The target is a KTSC domain-containing protein from Bacillaceae.

Target sequence: MQLQAINSSKIEAVGYDNNGMILRLKFKYITCDYYEVPSEVYRNFMAASSKNGYFTKHIKNSYRYCIV

Starting antibody Fv, with heavy (HC) and light (LC) chains each numbered sequentially: VH: EVQLVQSGAEVKKPGSSVKVSCKASGGSFYYSDDNWVRQAPGQGLEWMGGILSLLGKINYAQKFQGRVTITADESTSTAYMELSSLRSEDTAVYFCARWEYSEDEHSQIWGQGTMVTVSS VL: QSVLTQPPSASGTPGLRVTISCSGSSSKGELHGFNWYQHLPGTAPKLLIHSDRRRASGVPDRFSGSKSGTSASLAISGLQSEDEADYYCAALDIKRQTTVFGGGTKLTVL

The predicted pose of the binder on its target:
């Protein structure tokens, strides 16, 4: 999964596997895979004016995750 | 290199609580992913819970849900585990363990262990 | 609830290879990130393998890990007397977001 850098105070990079529905978020020291994430959530995250705000509201507590 | 130093041994009465500290010294990690594991005499390792402070995520083993509270103070690099309503079967050595992450490599540092004895 | 089952004991001959199994009992696909620990009683556990097969820093390459489905295996080649210890597998139960340890295996080197 290829990561792309983004402008966010806490999230440094993001990747998305559309077939697997896996969202990968890289923080400063930790990378997390979030499972069963719809592509719509990924697109809305990328379009959000505050990616950290979107993450906190819509992703952080909504999907199972693993630290990778 | 990070080192984890735990608080000293404790002797407790049934029904009371214990709070064990785990202070990181040295190293370069600012964010804690601290886990608590115990071993009762003659038993295996048992995960109790963990805290990933960066994301505010706390998870507990179902067995301890309602009796354990795990916290972290990032300003002092100290994690805490408090176990309430102690019973004799809670007699164990309690370990803290901290994950250190990078893109290609994980490592884990363990504290020295804290003996908690629950007796009347 | 996820359970990791290990044989209670294992033995091996110096210089040869031994394997220790770790069988998951939960639903397929729920166990991730198998870790292996070496533990000498009276000391802290030591991480040997993380992420199914990755050796921790400073761990000799004679230790290797593998995973098949919900089961994992630790192999120790070139077995040495100092390898006599307790060995634990652990994994993340994704559904519950909890870590599960196996019951441990006491390895004797004969």
């Amino acid at each position: 999964m290829q990561l792309q850098a983004i402008n966010s105070s806490k999230i440094e990079a993001v990747g998305y596997d559309n077939n697997g529905m896996i969202l990968r978020l890289k923080f400063k020291y930790i990378t997390c895979d979030y499972y069963e994430v719809p592509s719509e959530v990924y697109r809305n995250f990328m379009a959000a004016s505050s990616k950290n705000g979107y993450f906190t509201k819509h992703i952080k507590n909504s999907y199972r995750y693993c630290i990778v | 290199e990070v080192q984890l130093v735990q608080s000293g041994a404790e002797v407790k009465k049934p029904g009371s609580s214990v709070k064990v500290s785990c202070k990181a010294s040295g190293g370069s990690f600012y964010y804690s992913d601290d886990n608590w594991v115990r071993q009762a005499p003659g038993q295996g390792l048992e995960w109790m819970g963990g805290i990933l402070s960066l994301l505010g995520k706390i998870n507990y083993a179902q067995k301890f849900q309602g009796r354990v509270t795990i916290t972290a103070d990032e300003s002092t690099s100290t994690a805490y585990m408090e176990l309430s309503s102690l019973r004799s079967e809670d007699t164990a050595v309690y370990f803290c363990a901290r994950w250190e992450y990078s893109e290609d490599e994980h490592s884990q540092i363990w504290g020295q262990g804290t003996m908690v004895t629950v007796s009347s | 609830q996820s359970v990791l089952t290990q044989p209670p004991s294992a033995s091996g001959t110096p210089g040869l290879r031994v394997t220790i199994s770790c069988s998951g009992s939960s639903s397929k696909g729920e166990l991730h990130g198998f870790n292996w620990y070496q533990h000498l009683p009276g000391t802290a556990p030591k991480l040997l393998i993380h992420s199914d097969r990755r050796r921790a820093s400073g761990v000799p390459d004679r230790f290797s890990g593998s995973k098949s489905g919900t089961s994992a295996s630790l192999a120790i080649s070139g077995l040495q007397s100092e390898d006599e210890a307790d060995y634990y597998c652990a994994a993340l139960d994704i559904k519950r977001q909890t870590t599960v340890f196996g019951g441990g295996t006491k390895l004797t080197v004969l």

All structures and binding outcomes here are computed predictions, not measurements.

## Round 1: HC Phe29Leu/Tyr31Gln

HC Phe29 has no steady target contact, while HC Tyr31 rests on target Tyr29. With Leu and Gln in their places, the interface is predicted to be less stable, so the starting design remains the parent sequence. The antibody docks differently, with HC Gln31 against target Asn61. Either mutation could be responsible.

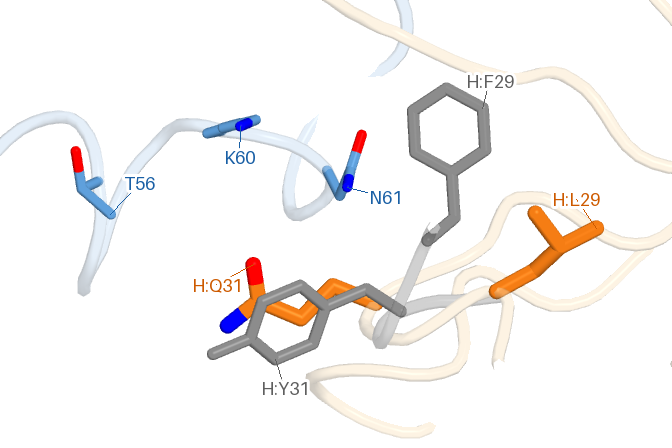
HC Phe29Leu/Tyr31Gln near target Thr56, Lys60 and Asn61, with the old binder overlaid on the new pose (old side chains gray, new orange, target blue). The close-ups each come from a single predicted structure, whose polar contacts are dashed; the text goes by what most predictions agree on, which may be fewer bonds.

## Round 2: HC Tyr31Met/Leu54Phe

HC Tyr31 touches target Tyr29, and HC Leu54 sits against target Phe27 and Ile30. The predicted effect of mutating both is detrimental. Neither new residue holds a contact, and the binder shifts, losing other packing on target Tyr29, Phe55 and Ile67. A rigid ring may fit poorly where leucine sat.

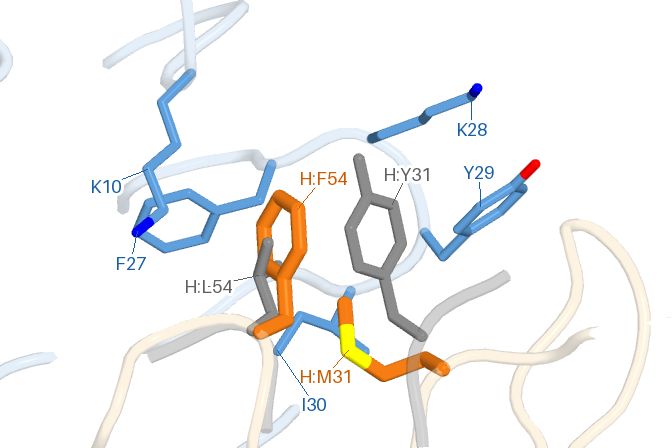
HC Tyr31Met/Leu54Phe beside target Phe27, Tyr29 and Ile30.

## Round 3: HC Ser102Gly/LC Lys95Glu

HC Ser102 grazes target Tyr29, and the backbone of LC Lys95 hydrogen-bonds to target Arg64. This variant is predicted to enhance affinity and becomes the parent sequence. LC Glu95 keeps that bond and adds a salt bridge to the same arginine. HC Gly102 makes no steady contact, while HC Tyr31 gains target Ile30. Removing a positive charge beside an arginine plausibly helps, though neither mutation is tested alone.

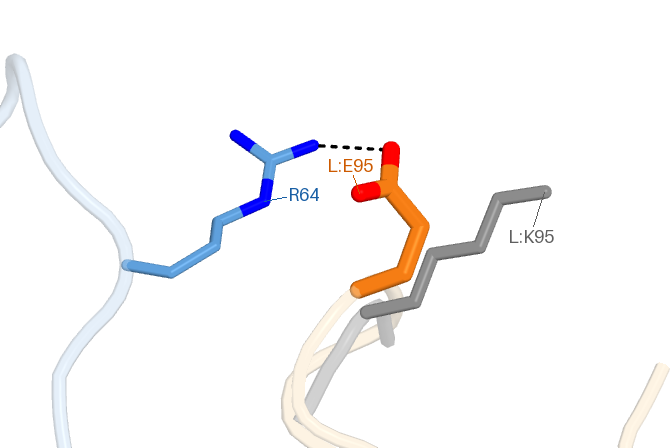
LC Lys95Glu beside target Arg64.

## Round 4: HC Tyr101Ala/LC Gln97Tyr

HC Tyr101 covers target Ile30 and Ile67. LC Gln97 lies against target Arg64 and Tyr65, hydrogen-bonding to the latter's backbone. With both mutated, predicted affinity falls sharply, and no reliable binding mode emerges. Alanine probably leaves the isoleucines uncovered, and tyrosine may be unable to reproduce glutamine's hydrogen bond.

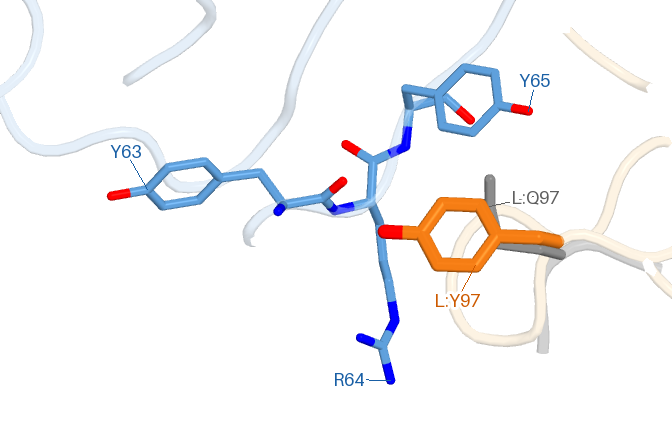
LC Gln97Tyr overlaid on the parent pose, near target Tyr63, Arg64 and Tyr65.

## Round 5: LC Ile94Leu/Gln97Ile

LC Ile94 contacts target Tyr35 and Arg64, and LC Gln97 bonds to the backbone of target Tyr65. After these mutations the modelled interface is far less stable, with no trustworthy placement of the antibody. An isoleucine side chain cannot hydrogen-bond, and leucine's different branching may add to the cost.

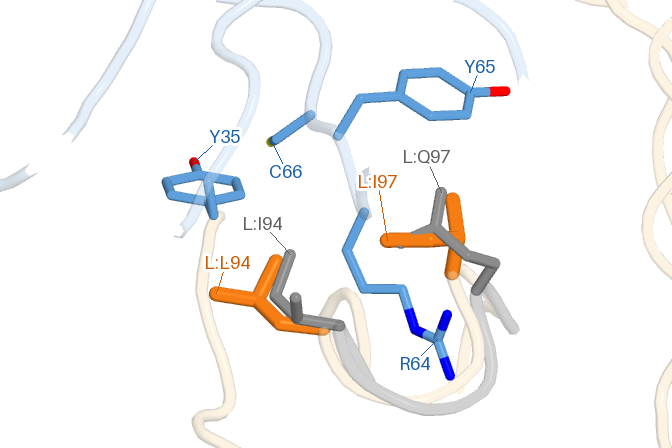
LC Ile94Leu/Gln97Ile overlaid on the parent pose, near target Tyr35, Arg64 and Tyr65.

## Round 6: HC Leu52Tyr/LC Ile94Phe

HC Leu52 touches target Ile30 and Ile67, and LC Ile94 touches target Tyr35 and Arg64. Making both aromatic has a strongly detrimental effect on predicted binding. Docking becomes uncertain, perhaps because the rings crowd sites that suit smaller aliphatic groups.

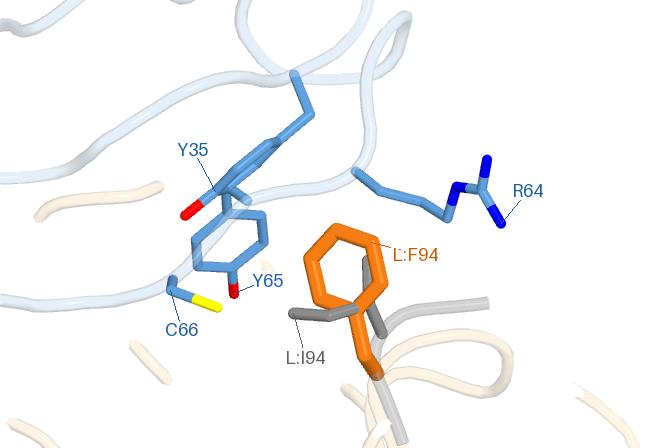
LC Ile94Phe with target Tyr35, Arg64, Tyr65 and Cys66.

## Round 7: HC Tyr101Lys/LC Glu95Ser

HC Tyr101 spans target Ile30 and Ile67, while LC Glu95 pairs with target Arg64. The variant is predicted to lower affinity greatly and has no convincing pose. Serine cannot form the salt bridge, but placing lysine's charge on a hydrophobic patch is plausibly the larger penalty.

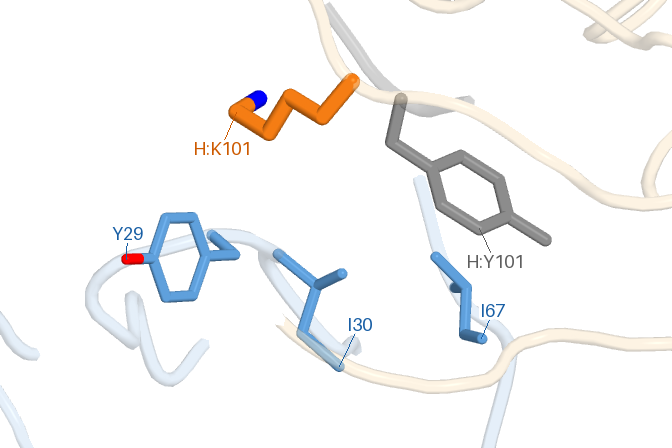
HC Tyr101Lys with target Tyr29, Ile30 and Ile67.

## Round 8: HC Tyr101Met/His106Phe

HC Tyr101 lies on the same target isoleucines, and HC His106 only brushes target Val68. With Met and Phe substituted, computed affinity drops steeply and the complex is poorly defined. Hydrophobicity alone seems insufficient in this loop, although the two effects cannot be separated.

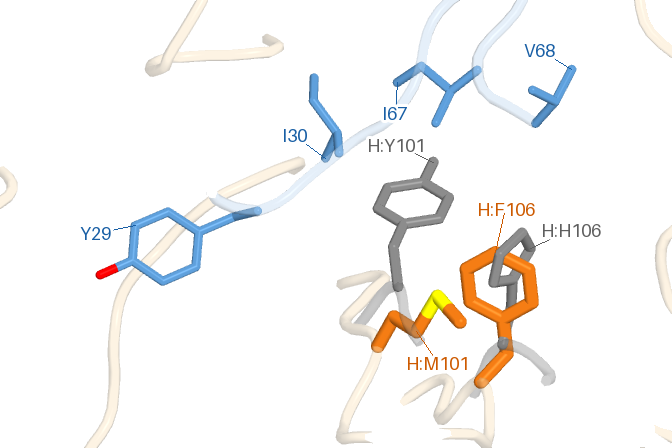
HC Tyr101Met/His106Phe overlaid on the parent pose, near target Ile30, Ile67 and Val68.

## Round 9: HC Tyr31Gln/Asp33Trp

HC Tyr31 contacts target Tyr29 and Ile30, while HC Asp33 just reaches target Ile67. The mutated interface is expected to be far less stable, and no dependable pose is found. Tryptophan may be too bulky here, possibly compounding the loss of the tyrosine's packing.

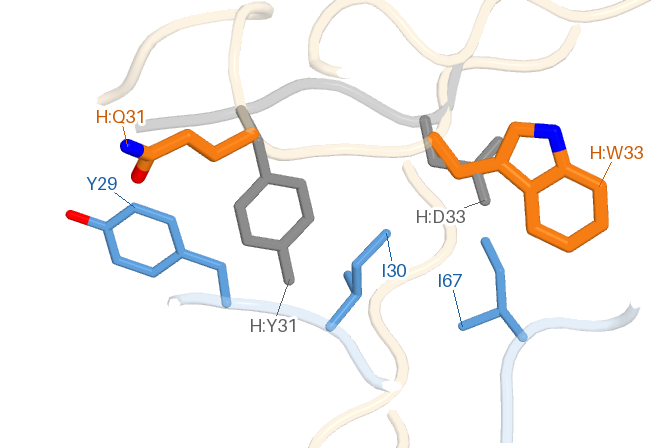
HC Tyr31Gln/Asp33Trp overlaid on the parent pose, near target Tyr29, Ile30 and Ile67.

## Round 10: HC Gly56Tyr/Lys57Ile

HC Gly56 has no lasting contact. HC Lys57 hydrogen-bonds to target Asn61 and the Lys60 backbone, and leans on target Tyr65. The predicted effect of these mutations is favorable, and both enter the parent sequence.

HC Ile57 packs against target Lys60 and Tyr65, while HC Tyr56 finds no steady partner. HC Tyr31 trades target Ile30 for Lys28, and HC Leu54 picks up target Phe27. Nonpolar packing may be worth more here than hydrogen bonds that compete with water.

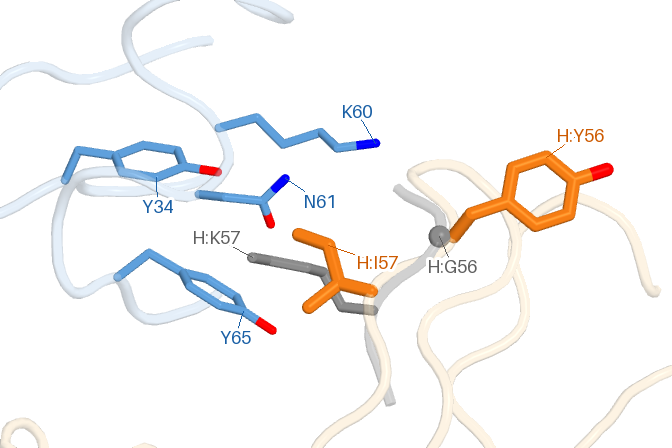
HC Gly56Tyr/Lys57Ile with target Lys60, Asn61 and Tyr65.

## Round 11: LC Glu30Arg/Leu92Trp

LC Glu30 has no steady partner, and LC Leu92 touches target Cys66. The variant is predicted to enhance affinity greatly and becomes the parent sequence.

LC Arg30 lies on target Tyr35 and forms a salt bridge with Glu36. LC Trp92 covers target Tyr65 and Cys66 and hydrogen-bonds to the Tyr65 backbone. LC His32 gains target Val68 and a bond to the Ile67 backbone, and HC Glu103 reaches target Tyr29, though LC Glu95 loses its salt bridge. Complementary charge and a larger ring that donates a hydrogen bond probably both contribute.

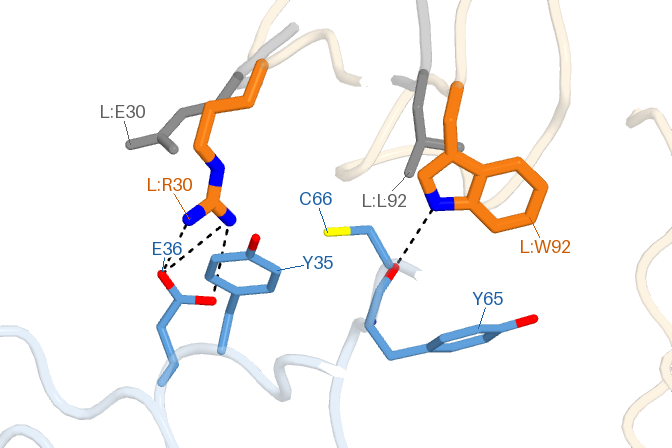
LC Glu30Arg/Leu92Trp with target Tyr35, Glu36, Tyr65 and Cys66.

## Round 12: HC Tyr31His/Tyr101Pro

HC Tyr31 now rests on target Lys28 and Tyr29, and HC Tyr101 on target Ile30 and Ile67. With both replaced, predicted affinity falls. Each new residue packs only against target Tyr29, and several other contacts disappear, although the LC Glu95 salt bridge returns. Reduced coverage of the isoleucines is a likely cause.

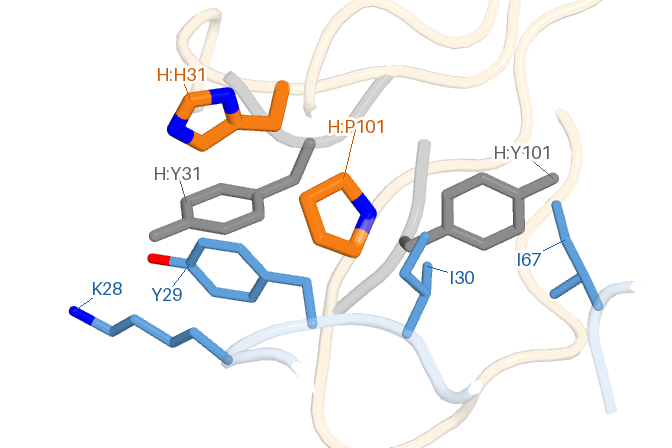
HC Tyr31His/Tyr101Pro with target Lys28, Tyr29, Ile30 and Ile67.

## Round 13: HC Leu55Asn/Tyr101Phe

HC Leu55 nestles against target Phe27 and Phe55, its backbone bonded to target Lys60, while HC Tyr101 covers the isoleucine pair. After mutation the modelled interface is far less stable, with no reliable pose. Since phenylalanine preserves the ring, a polar asparagine facing two aromatic residues is the likelier problem.

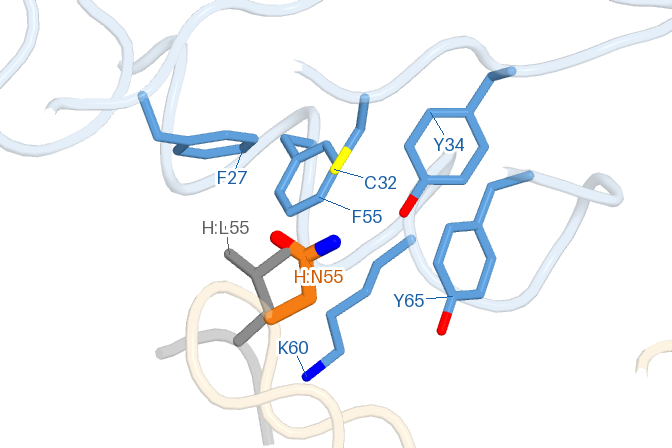
HC Leu55Asn overlaid on the parent pose, near target Phe27, Phe55 and Lys60.

## Round 14: HC Leu55Ile/LC Ile94Asn

HC Leu55 contacts target Phe27 and Phe55, and LC Ile94 now contacts target Tyr35 and Cys66. The computed effect of this pair is strongly detrimental. In a shifted pose, HC Ile55 keeps only target Phe27, and LC Asn94 hydrogen-bonds to target Glu36 instead. That bond apparently cannot repay the hydrophobic packing lost at both sites.

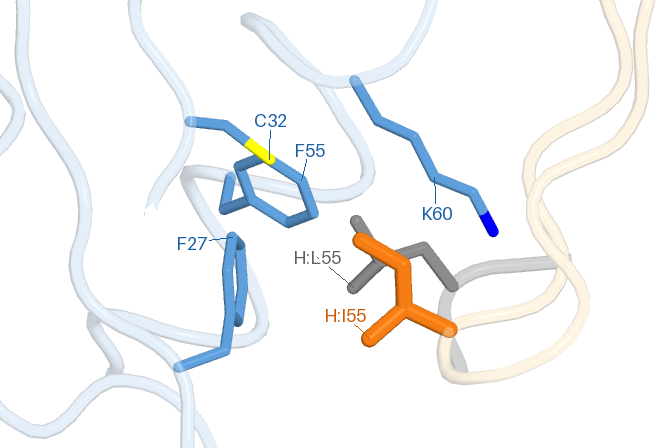
HC Leu55Ile with target Phe27, Phe55 and Lys60.

## Round 15: HC Asp33Val/LC Glu95Asn

HC Asp33 skims target Ile67, and LC Glu95 holds target Arg64 through a backbone hydrogen bond. The variant is predicted to preserve affinity, and the parent sequence stays. HC Val33 remains marginal and LC Asn95 keeps the bond, as expected for a contact that needs no particular side chain.

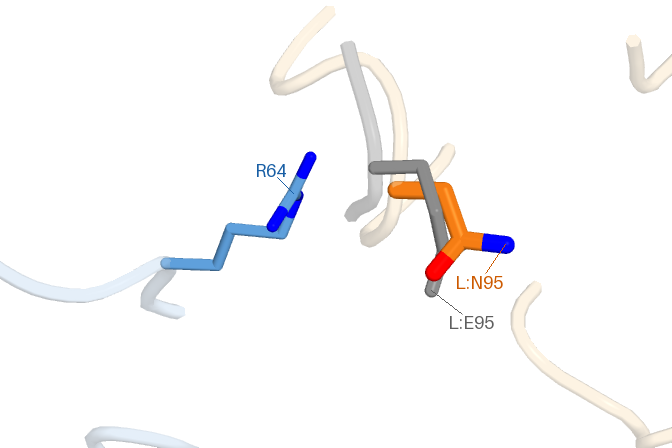
LC Glu95Asn beside target Arg64.

## Round 16: HC Tyr56Asp/LC Glu95Asn

HC Tyr56 lightly touches target Lys60, and LC Glu95 bonds to target Arg64. With both mutated, predicted affinity holds steady, and neither is carried forward. Both contacts persist, although LC Arg30 slips off target Tyr35. The dispensable tyrosine suggests that HC Ile57 mattered more in round 10.

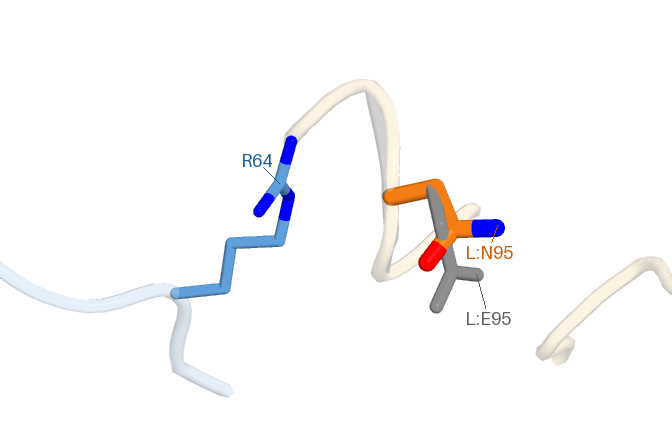
LC Glu95Asn with target Arg64.

## Round 17: HC Leu54Arg/Leu55Gln

Together, these HC leucines cover target Phe27, Ile30 and Phe55, with their backbones bonded to target Lys10 and Lys60. The mutated interface is predicted to be far less stable. The antibody adopts another pose, with HC Arg54 bonding to target Ser62 and the target Lys57 backbone, and HC Gln55 on target Tyr63. Polar side chains probably cannot anchor this loop on the hydrophobic patch.

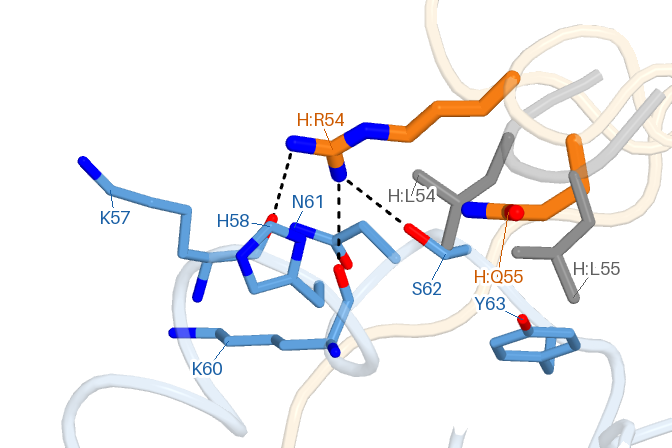
HC Leu54Arg/Leu55Gln near target Lys57, Ser62 and Tyr63, with the old binder overlaid on the new pose.

## Round 18: HC Tyr31Asp/Leu55Tyr

HC Tyr31 packs against target Lys28 and Tyr29, and HC Leu55 against target Phe27 and Phe55. The predicted effect of the mutations is neutral, leaving the parent sequence unchanged. HC Asp31 makes only glancing contact. HC Tyr55 keeps leucine's contacts, adds packing on target Lys10 and Lys60, and hydrogen-bonds to target Asn52. A gain at one site may offset a loss at the other.

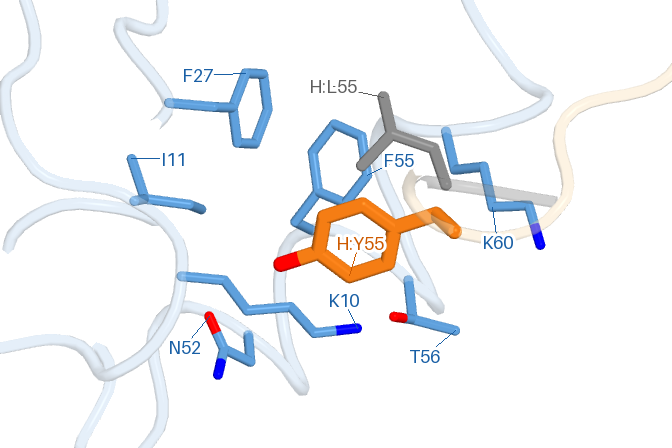
HC Leu55Tyr with target Lys10, Phe27, Asn52, Phe55 and Lys60.

## What this target wants

The best design comes from round 11 and is predicted to bind far better than the start, with a confidently modelled interface. It carries HC Gly56Tyr/Lys57Ile/Ser102Gly and LC Glu30Arg/Leu92Trp/Lys95Glu.

Final sequence: VH: EVQLVQSGAEVKKPGSSVKVSCKASGGSFYYSDDNWVRQAPGQGLEWMGGILSLLYIINYAQKFQGRVTITADESTSTAYMELSSLRSEDTAVYFCARWEYGEDEHSQIWGQGTMVTVSS VL: QSVLTQPPSASGTPGLRVTISCSGSSSKGRLHGFNWYQHLPGTAPKLLIHSDRRRASGVPDRFSGSKSGTSASLAISGLQSEDEADYYCAAWDIERQTTVFGGGTKLTVL

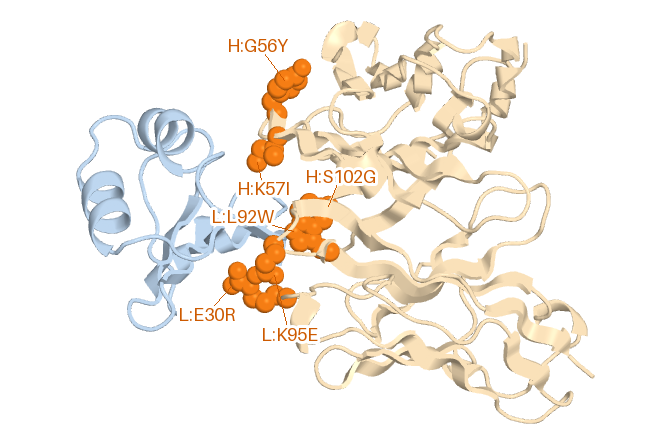
The final complex, with the target pale blue, the binder pale orange and the mutated side chains as orange spheres.

The predictions favor a heavy chain that covers target Phe27, Ile30, Phe55 and Ile67 with hydrophobic groups: leucines at HC 52 and 54, leucine or possibly tyrosine at HC 55, and tyrosine at HC 101. HC Ile57 extends this packing to target Lys60 and Tyr65.

On the light chain, they favor LC Trp92 and Gln97 hydrogen-bonding to the target Tyr65 backbone, LC Ile94 against target Tyr35 and Cys66, and a positive LC Arg30 opposite target Glu36. HC 56 is more permissive, and LC 95 accepts Glu or Asn.

Because the mutations come in pairs, these preferences are inferences. The predictions argue against small polar or charged residues at the hydrophobic anchors, against replacing HC Tyr101 or LC Gln97, and against aromatic bulk at HC 33, 52 and 54 or LC 94.